The target is a peptidase inhibitor family I36 protein.

Target sequence: MAVGAALAASLLTASPAVAMWIDDNPGPAVDSCPPGNVCVYDALIPVGMTPEHRYYYYGSYNFVNETNDHTVWNNQTGGARALLCLGYNGTNCTVTIPAGQAFHGSLTPYNSIKLVP

Starting minibinder sequence: MSEFEKRLLRIKKVLIRLREKGKEVGAIPASEVDRLANEAIKKVDESLEEYLKTGGKVDEEATIKQNNKNFIEVVEKLGIDPDDFFKIAKSV

In silico complex, binder last:
């Protein structure tokens, strides 16, 4: 008779959940983000999707109901950065998305994004 | 061809390539890879058919979002490394 050992082994496997990561070369396959913009997509891998937000000007933008997996593509130029921030109004920023790169992962912990030179 | 149709066809192309990659990875049986991928591909084809049948009178945003969601569910079940997945998604 099988005991619950299989369930315990499943809980103990080293299979990390899909974590956030930075994509060095998001490529033209997600080319709905105009140059100079930072774009937010409501999907972990936004094939075929247009962004729900396009931010152009430097500054901070508070998220409203941006929960679970998203993509944030920093299509800015000149080394400009996009920061994911735990606080509102661009405070306590813990993730940096370099120009030309994209973040994939949950936005649930973050309450704002900040665009900086 | 409309931009909507091009976007759906991009999803379909990625699904076809994921079906082949999922068999290479071997995390689940090849027949299960086929079942999952082909089910999602069928949904794309149904969306294209409805678009043509109605003369484009469909909710394009909702249709793309649903097909992307179907696609993501397949990716999650195939056990494909994210880097390989991004290569595939970018190639179409």
């Amino acid at each position: 008779m099988a005991v619950g050992a299989a369930l315990a082994a499943s809980l103990l496997t080293a299979s990390p959940a899909v974590a956030m990561w930075i994509d060095d070369n998001p490529g033209p396959a997600v080319d709905s983000c105009p140059p100079g913009n930072v774009c937010v997509y409501d999907a972990l891998i936004p094939v075929g999707m247009t962004p729900e937000h396009r931010y152009y000007y430097y500054g901070s933008y508070n998220f409203v109901n941006e929960t679970n997996d998203h993509t944030v593509w920093n299509n800015q130029t000149g080394g400009a950065r996009a920061l994911l921030c735990l606080g509102y109004n661009g405070t306590n920023c813990t993730v940096t998305i370099p120009a030309g790169q994209a973040f994939h992962g949950s936005l649930t912990p973050y309450n704002s994004i900040k665009l900086v030179p | 061809m409309s931009e909507f149709e091009k976007r759906l066809l991009r999803i379909k192309k990625v699904l076809i390539r994921l079906r082949e990659k999922g068999k290479e990875v071997g995390a689940i049986p090849a027949s299960e890879v086929d079942r999952l991928a082909n089910e999602a591909i069928k949904k794309v084809d149904e969306s294209l058919e409805e678009y043509l049948k109605t003369g484009g009178k469909v909710d394009e945003e909702a249709t793309i979002k649903q097909n992307n969601k179907n696609f993501i569910e397949v990716v999650e079940k195939l056990g494909i490394d994210p880097d390989d997945f991004f290569k595939i998604a970018k190639s179409v």

All structures and binding effects described here are computed estimates that await experimental confirmation.

Step 1 introduces A89W in helix 4 of the binder, and our calculations indicate that it disfavors complex formation. Ala89 only grazes target Ala29, Ile45 and Val47, and the tryptophan variant cannot be placed reliably on the target. The indole ring is probably too large for this space. The starting design remains the incumbent, the best design so far and the basis for the next substitution.

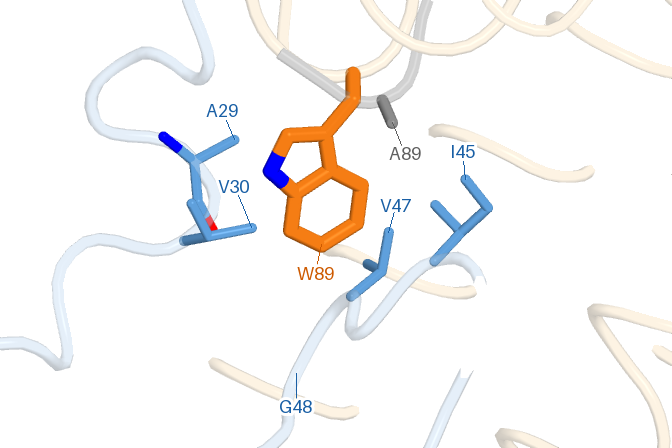
A89W is laid onto the earlier design's pose, with the old side chain in gray, the new one in orange, and target residues including Ala29, Ile45 and Val47 in blue. The close-ups each come from a single predicted structure, whose polar contacts are dashed; the description keeps to bonds found in a majority of the models.

Step 2 makes N68T in helix 3, and per the model, binding moves downward relative to the incumbent. Asn68 hydrogen-bonds to the backbone of target Ile45 and Val47 and rests against Met49. With threonine, no dependable binding mode emerges. Its hydroxyl is polar, but likely lacks the reach and the paired donor and acceptor groups of the amide.

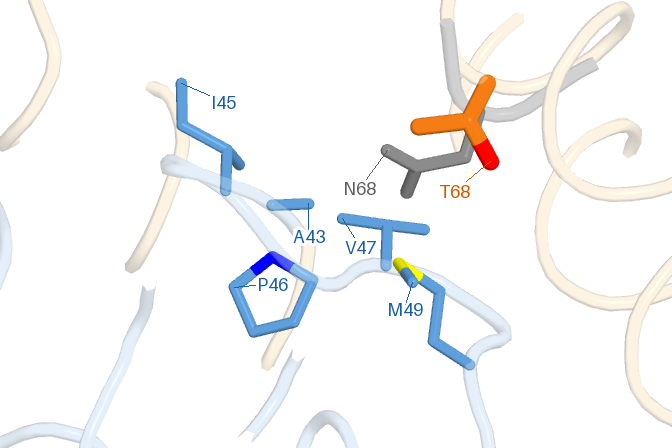
N68T is shown with target Ile45, Val47 and Met49.

Swapped into the incumbent at step 3, I72G is predicted to impair binding. Ile72, in helix 3, lies against target Ile45, whereas the placement of the glycine variant is uncertain. Glycine removes a hydrophobic side chain and tends to destabilize helices, and either effect could contribute.

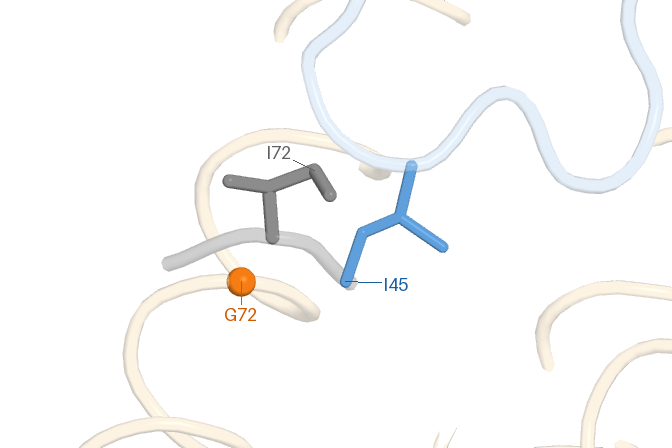
I72G is shown with target Ile45.

At step 4, the calculations indicate that R10Y in helix 1 disfavors the complex. Arg10 contacts target Ala29 and Val47, and the model finds no well-defined arrangement once tyrosine replaces it. A rigid, uncharged ring may be a poor substitute for a flexible, positively charged chain here.

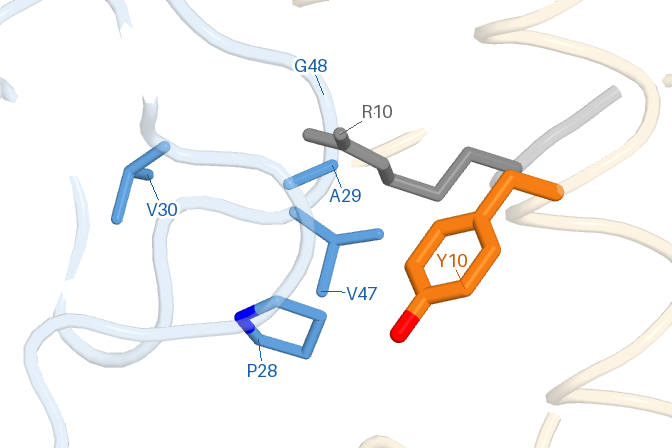
R10Y is shown with target Pro28, Ala29 and Val47.

Step 5 brings D83R into helix 4, and modelled binding moves upward. Aspartate makes no persistent contact with the target, while arginine reaches target Trp21. Its long chain and guanidinium group suit an aromatic surface, which may explain the gain even though binder Phe85 loses its contact with target Ile45. This variant becomes the incumbent.

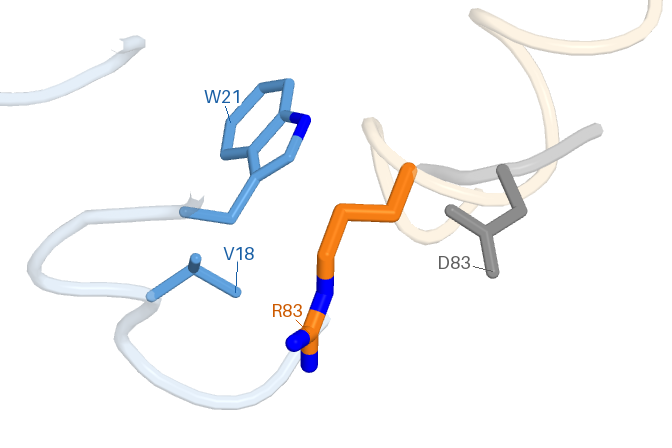
D83R is shown with target Val18 and Trp21.

Placed in the new incumbent at step 6, R83W is expected to impair binding. Tryptophan lies against target Trp21 just as arginine does, so the contacts alone do not explain the difference. The charge or flexibility of arginine may matter, and Arg83 is retained.

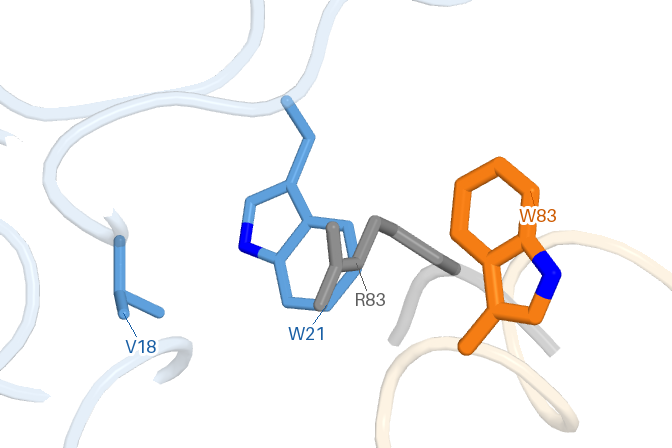
R83W is shown with target Val18 and Trp21.

For step 7, our calculations indicate that F86M in helix 4 favors complex formation. Phe86 touches target Asp23, Ala29, Ile45 and His104, and methionine keeps only the contacts with Ile45 and His104. The gain therefore does not come from touching more residues, though a flexible hydrophobic chain may fit this surface with less strain than a ring. F86M is carried forward alongside D83R.

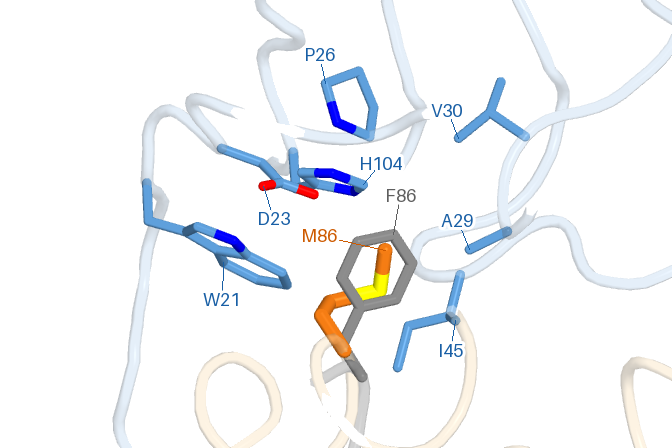
F86M is shown with target Asp23, Ala29, Ile45 and His104.

Step 8 tests N68D, and per the model, binding moves sharply downward. The incumbent's Asn68 bonds to the backbone of target Ile45 and Val47, but the aspartate variant has no trustworthy bound structure. Aspartate has nearly the same shape yet cannot donate a hydrogen bond. It would probably also place a partly buried negative charge next to a backbone carbonyl.

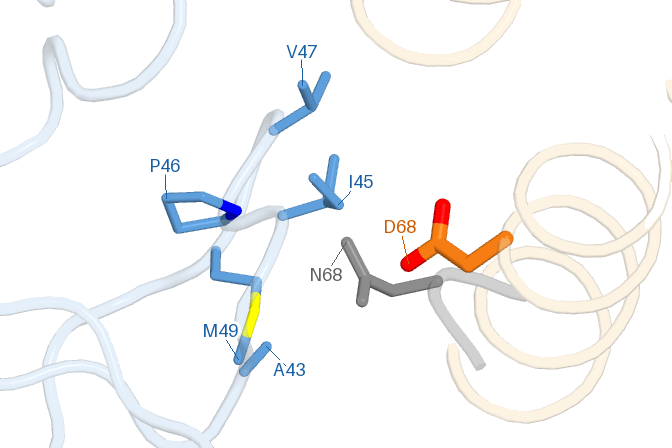
N68D is shown with target Ile45, Pro46, Val47 and Met49.

Introduced at step 9, I72K impairs predicted binding. Ile72 now only brushes target Ile45, whereas lysine contacts target Leu44 and forms a salt bridge with target Asp69. However, target Ile45 loses both its backbone hydrogen bond with binder Asn68 and its packing with binder Phe71. These losses appear to outweigh the new ion pair and an added contact between binder Met86 and target Ala29.

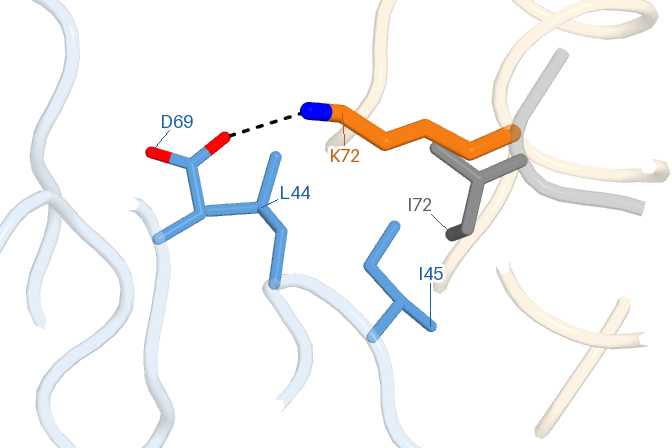
I72K is shown with target Leu44, Ile45 and Asp69.

In step 10, F71L in helix 3 is calculated to disfavor complex formation. Phe71 spans target Ile45 and Val47, while the smaller leucine reaches only Val47. Elsewhere, binder Phe85 picks up target Val47, but binder Arg83 leaves target Trp21. The breadth of the aromatic ring seems useful for covering this hydrophobic stretch of loop.

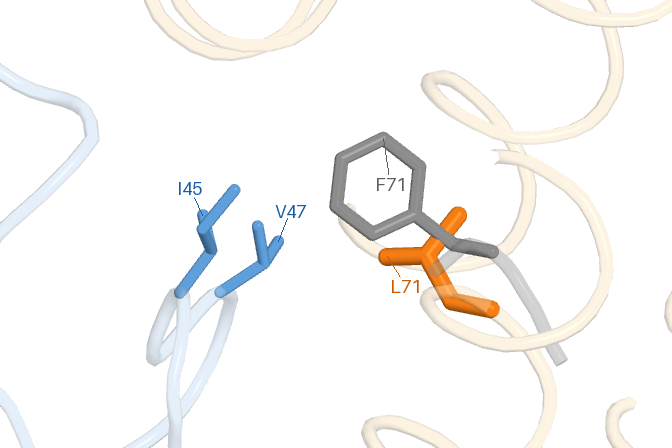
F71L is shown with target Ile45 and Val47.

Step 11 places P82F in helix 4, and computed binding falls relative to the incumbent. Pro82 sits against target Val18 and Trp21. Phenylalanine keeps Trp21 and exchanges Val18 for Leu44 and Ile45. The wider hydrophobic reach does not pay off, perhaps because the Val18 contact or the backbone constraint of proline is worth more.

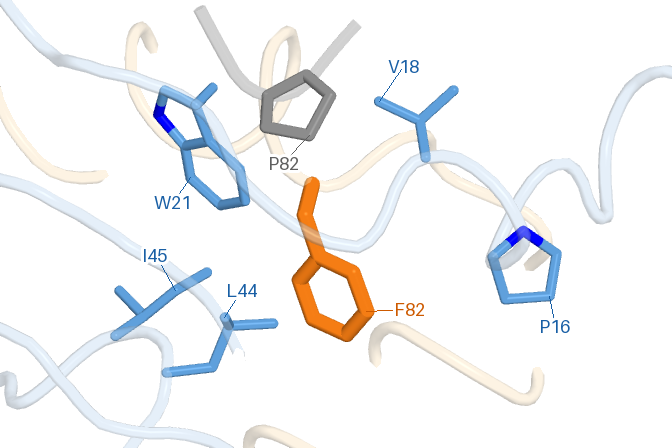
P82F is shown with target Val18, Trp21, Leu44 and Ile45.

Swapped into helix 3 at step 12, I64M is predicted to weaken binding. Ile64 covers target Gly48 and Met49, but methionine retains only Gly48, and the hydrogen bond from binder Glu61 to target Thr50 disappears. The branched, less mobile isoleucine may hold this end of the target loop more firmly.

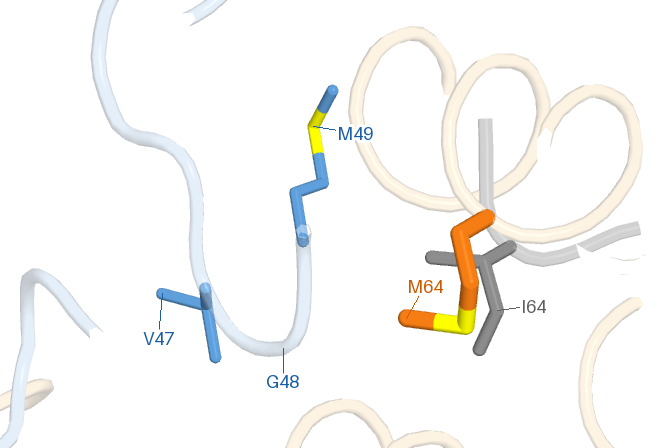
I64M is shown with target Gly48 and Met49.

At step 13, our calculations indicate that N68V disfavors association. Valine preserves the contact with target Met49, and binder Met86 gains one with target Ala29, but the hydrogen bonds to the backbone of target Ile45 and Val47 are gone. Together with the threonine and aspartate variants, this suggests that position 68 depends on the amide itself, and that similar size or polarity is insufficient.

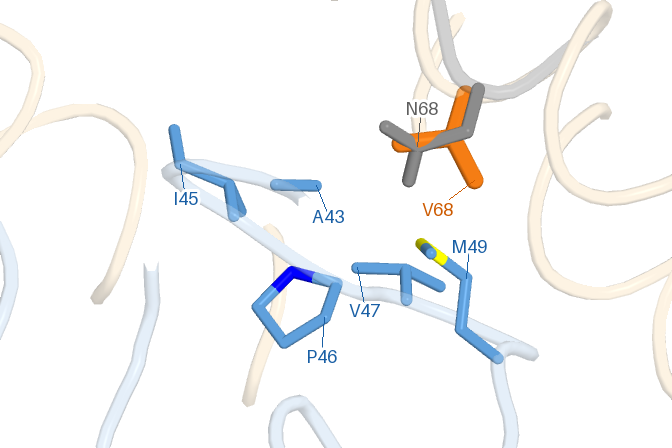
N68V is shown with target Ile45, Val47 and Met49.

After P82L in step 14, the model puts binding below that of the incumbent. Leucine keeps proline's contact with target Trp21 but, like phenylalanine, gives up Val18. Binder Phe71, Arg83 and Met86 also lose their contacts with target Ile45, Trp21 and His104, respectively. Such scattered losses suggest that the compact proline helps to seat helix 4 and its neighbors.

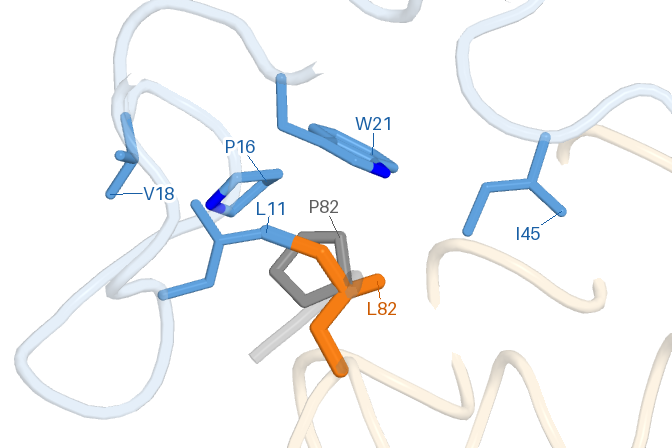
P82L is shown with target Val18, Trp21 and Ile45.

Made in the incumbent at step 15, R83I is expected to impair binding. Arg83 lies along target Val18 and Trp21, whereas isoleucine has no lasting contact with the target and is probably too short. Since tryptophan also fares worse than arginine, hydrophobicity alone does not seem to satisfy this position.

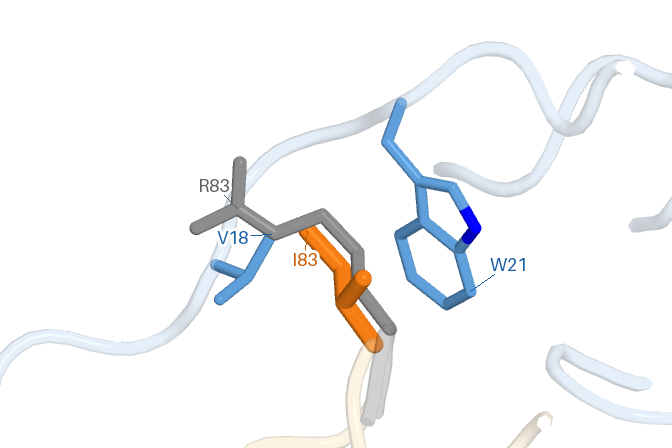
R83I is shown with target Val18 and Trp21.

For step 16, the calculations indicate that R10K favors complex formation. Arg10 forms a salt bridge with target Asp31 and touches Val47. Lysine keeps both interactions and adds hydrogen bonds to the backbone of target Pro28 and Ala29. Nearby, binder Arg7 gains a salt bridge with target Asp31 and binder Ile11 meets target Gly48, although binder Glu61 loses its bond to target Thr50. The compact ammonium group may fit the loop's carbonyls better while preserving the charge that tyrosine lacks. R10K joins the incumbent.

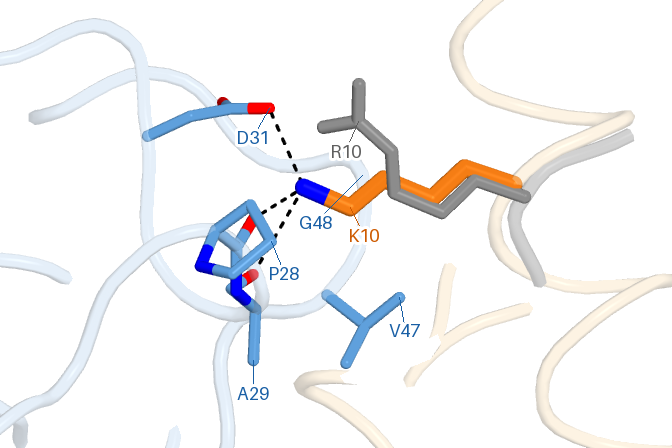
R10K is shown with target Pro28, Ala29, Asp31 and Val47.

Step 17 makes R7F in helix 1, and modelled binding drops steeply. Arg7 pairs with target Asp31, hydrogen-bonds to Ser32 and rests against Gly48 and Thr50. The phenylalanine variant cannot be positioned with confidence. Its ring can supply neither polar interaction, which probably accounts for much of the loss.

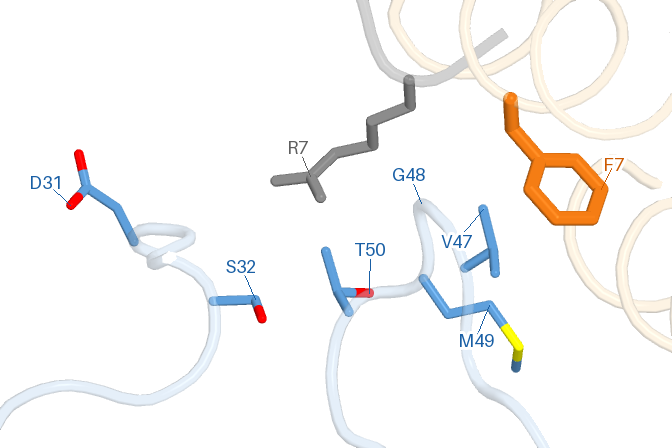
R7F is shown with target Asp31, Ser32, Gly48 and Thr50.

Swapped into helix 3 at step 18, K65Y impairs computed binding. Lys65 lies against target Asp42 and forms a salt bridge with it, while tyrosine merely skims Asp42 and Met49. The bridge between binder Arg7 and target Asp31 is lost as well. Charge pairing appears more valuable here than aromatic bulk.

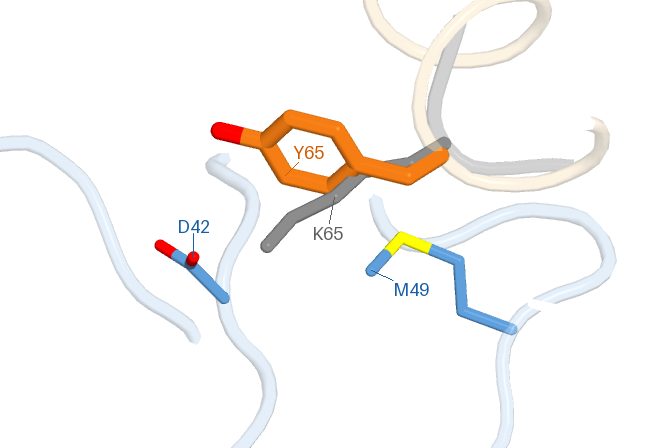
K65Y is shown with target Asp42 and Met49.

In step 19, our calculations indicate that F85A in helix 4 favors complex formation. Phe85 presses against target Ile45, which alanine hardly reaches. Meanwhile, binder Met86 gains a contact with target Pro26, and binder Lys90 trades its packing against target Asn25 for a hydrogen bond to the backbone of target Asp24. Removing the ring may let helix 4 settle more favorably against this segment. The substitution is kept.

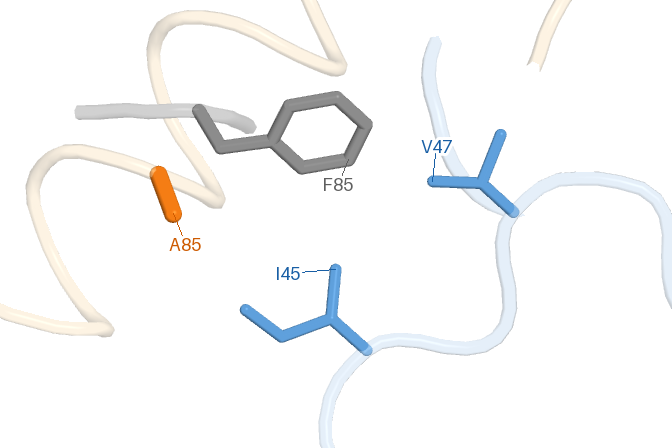
F85A is shown with target Ile45 and Val47.

The best design overall is R10K+D83R+F85A+F86M. It is predicted to bind far better than the starting design, and its interface is modelled with confidence.

Final minibinder sequence: MSEFEKRLLKIKKVLIRLREKGKEVGAIPASEVDRLANEAIKKVDESLEEYLKTGGKVDEEATIKQNNKNFIEVVEKLGIDPRDAMKIAKSV

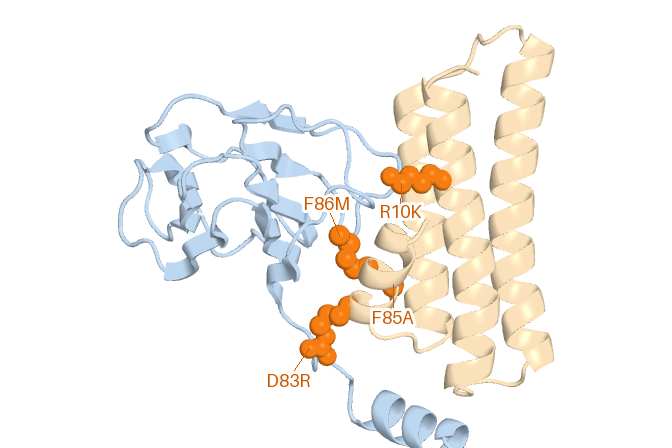
The final complex is shown with the target in pale blue, the binder in pale orange and the side chains of R10K+D83R+F85A+F86M as orange spheres.

The predictions favor a binder that grips the target loop from Ile45 to Met49 by both backbone and side chains. On the binder, this calls for the amide of Asn68, surrounded by an aromatic Phe71 and branched hydrophobic residues at Ile11, Val14, Ile64 and Ile72. Long, positively charged side chains are preferred around this center. In the final model, binder Lys65 and Lys90 pair with target Asp42 and Asp23, while binder Arg7 and Lys10 hydrogen-bond to target Ser32 and the Pro28 backbone. Their salt bridges to target Asp31 appear in only some models. Along helix 4, the favored residues are Pro82 and Arg83 against target Val18 and Trp21, a flexible Met86 against target Pro26, Ile45 and His104, and small alanines at positions 85 and 89.

The same predictions argue against replacing binder Asn68, putting aromatic rings in place of the basic residues at positions 7, 10, 65 and 83, adding bulk at 82 or 89, and trimming the side chains at 71 or 72. They also suggest that a new peripheral contact is a poor trade when it costs interactions with the central target loop.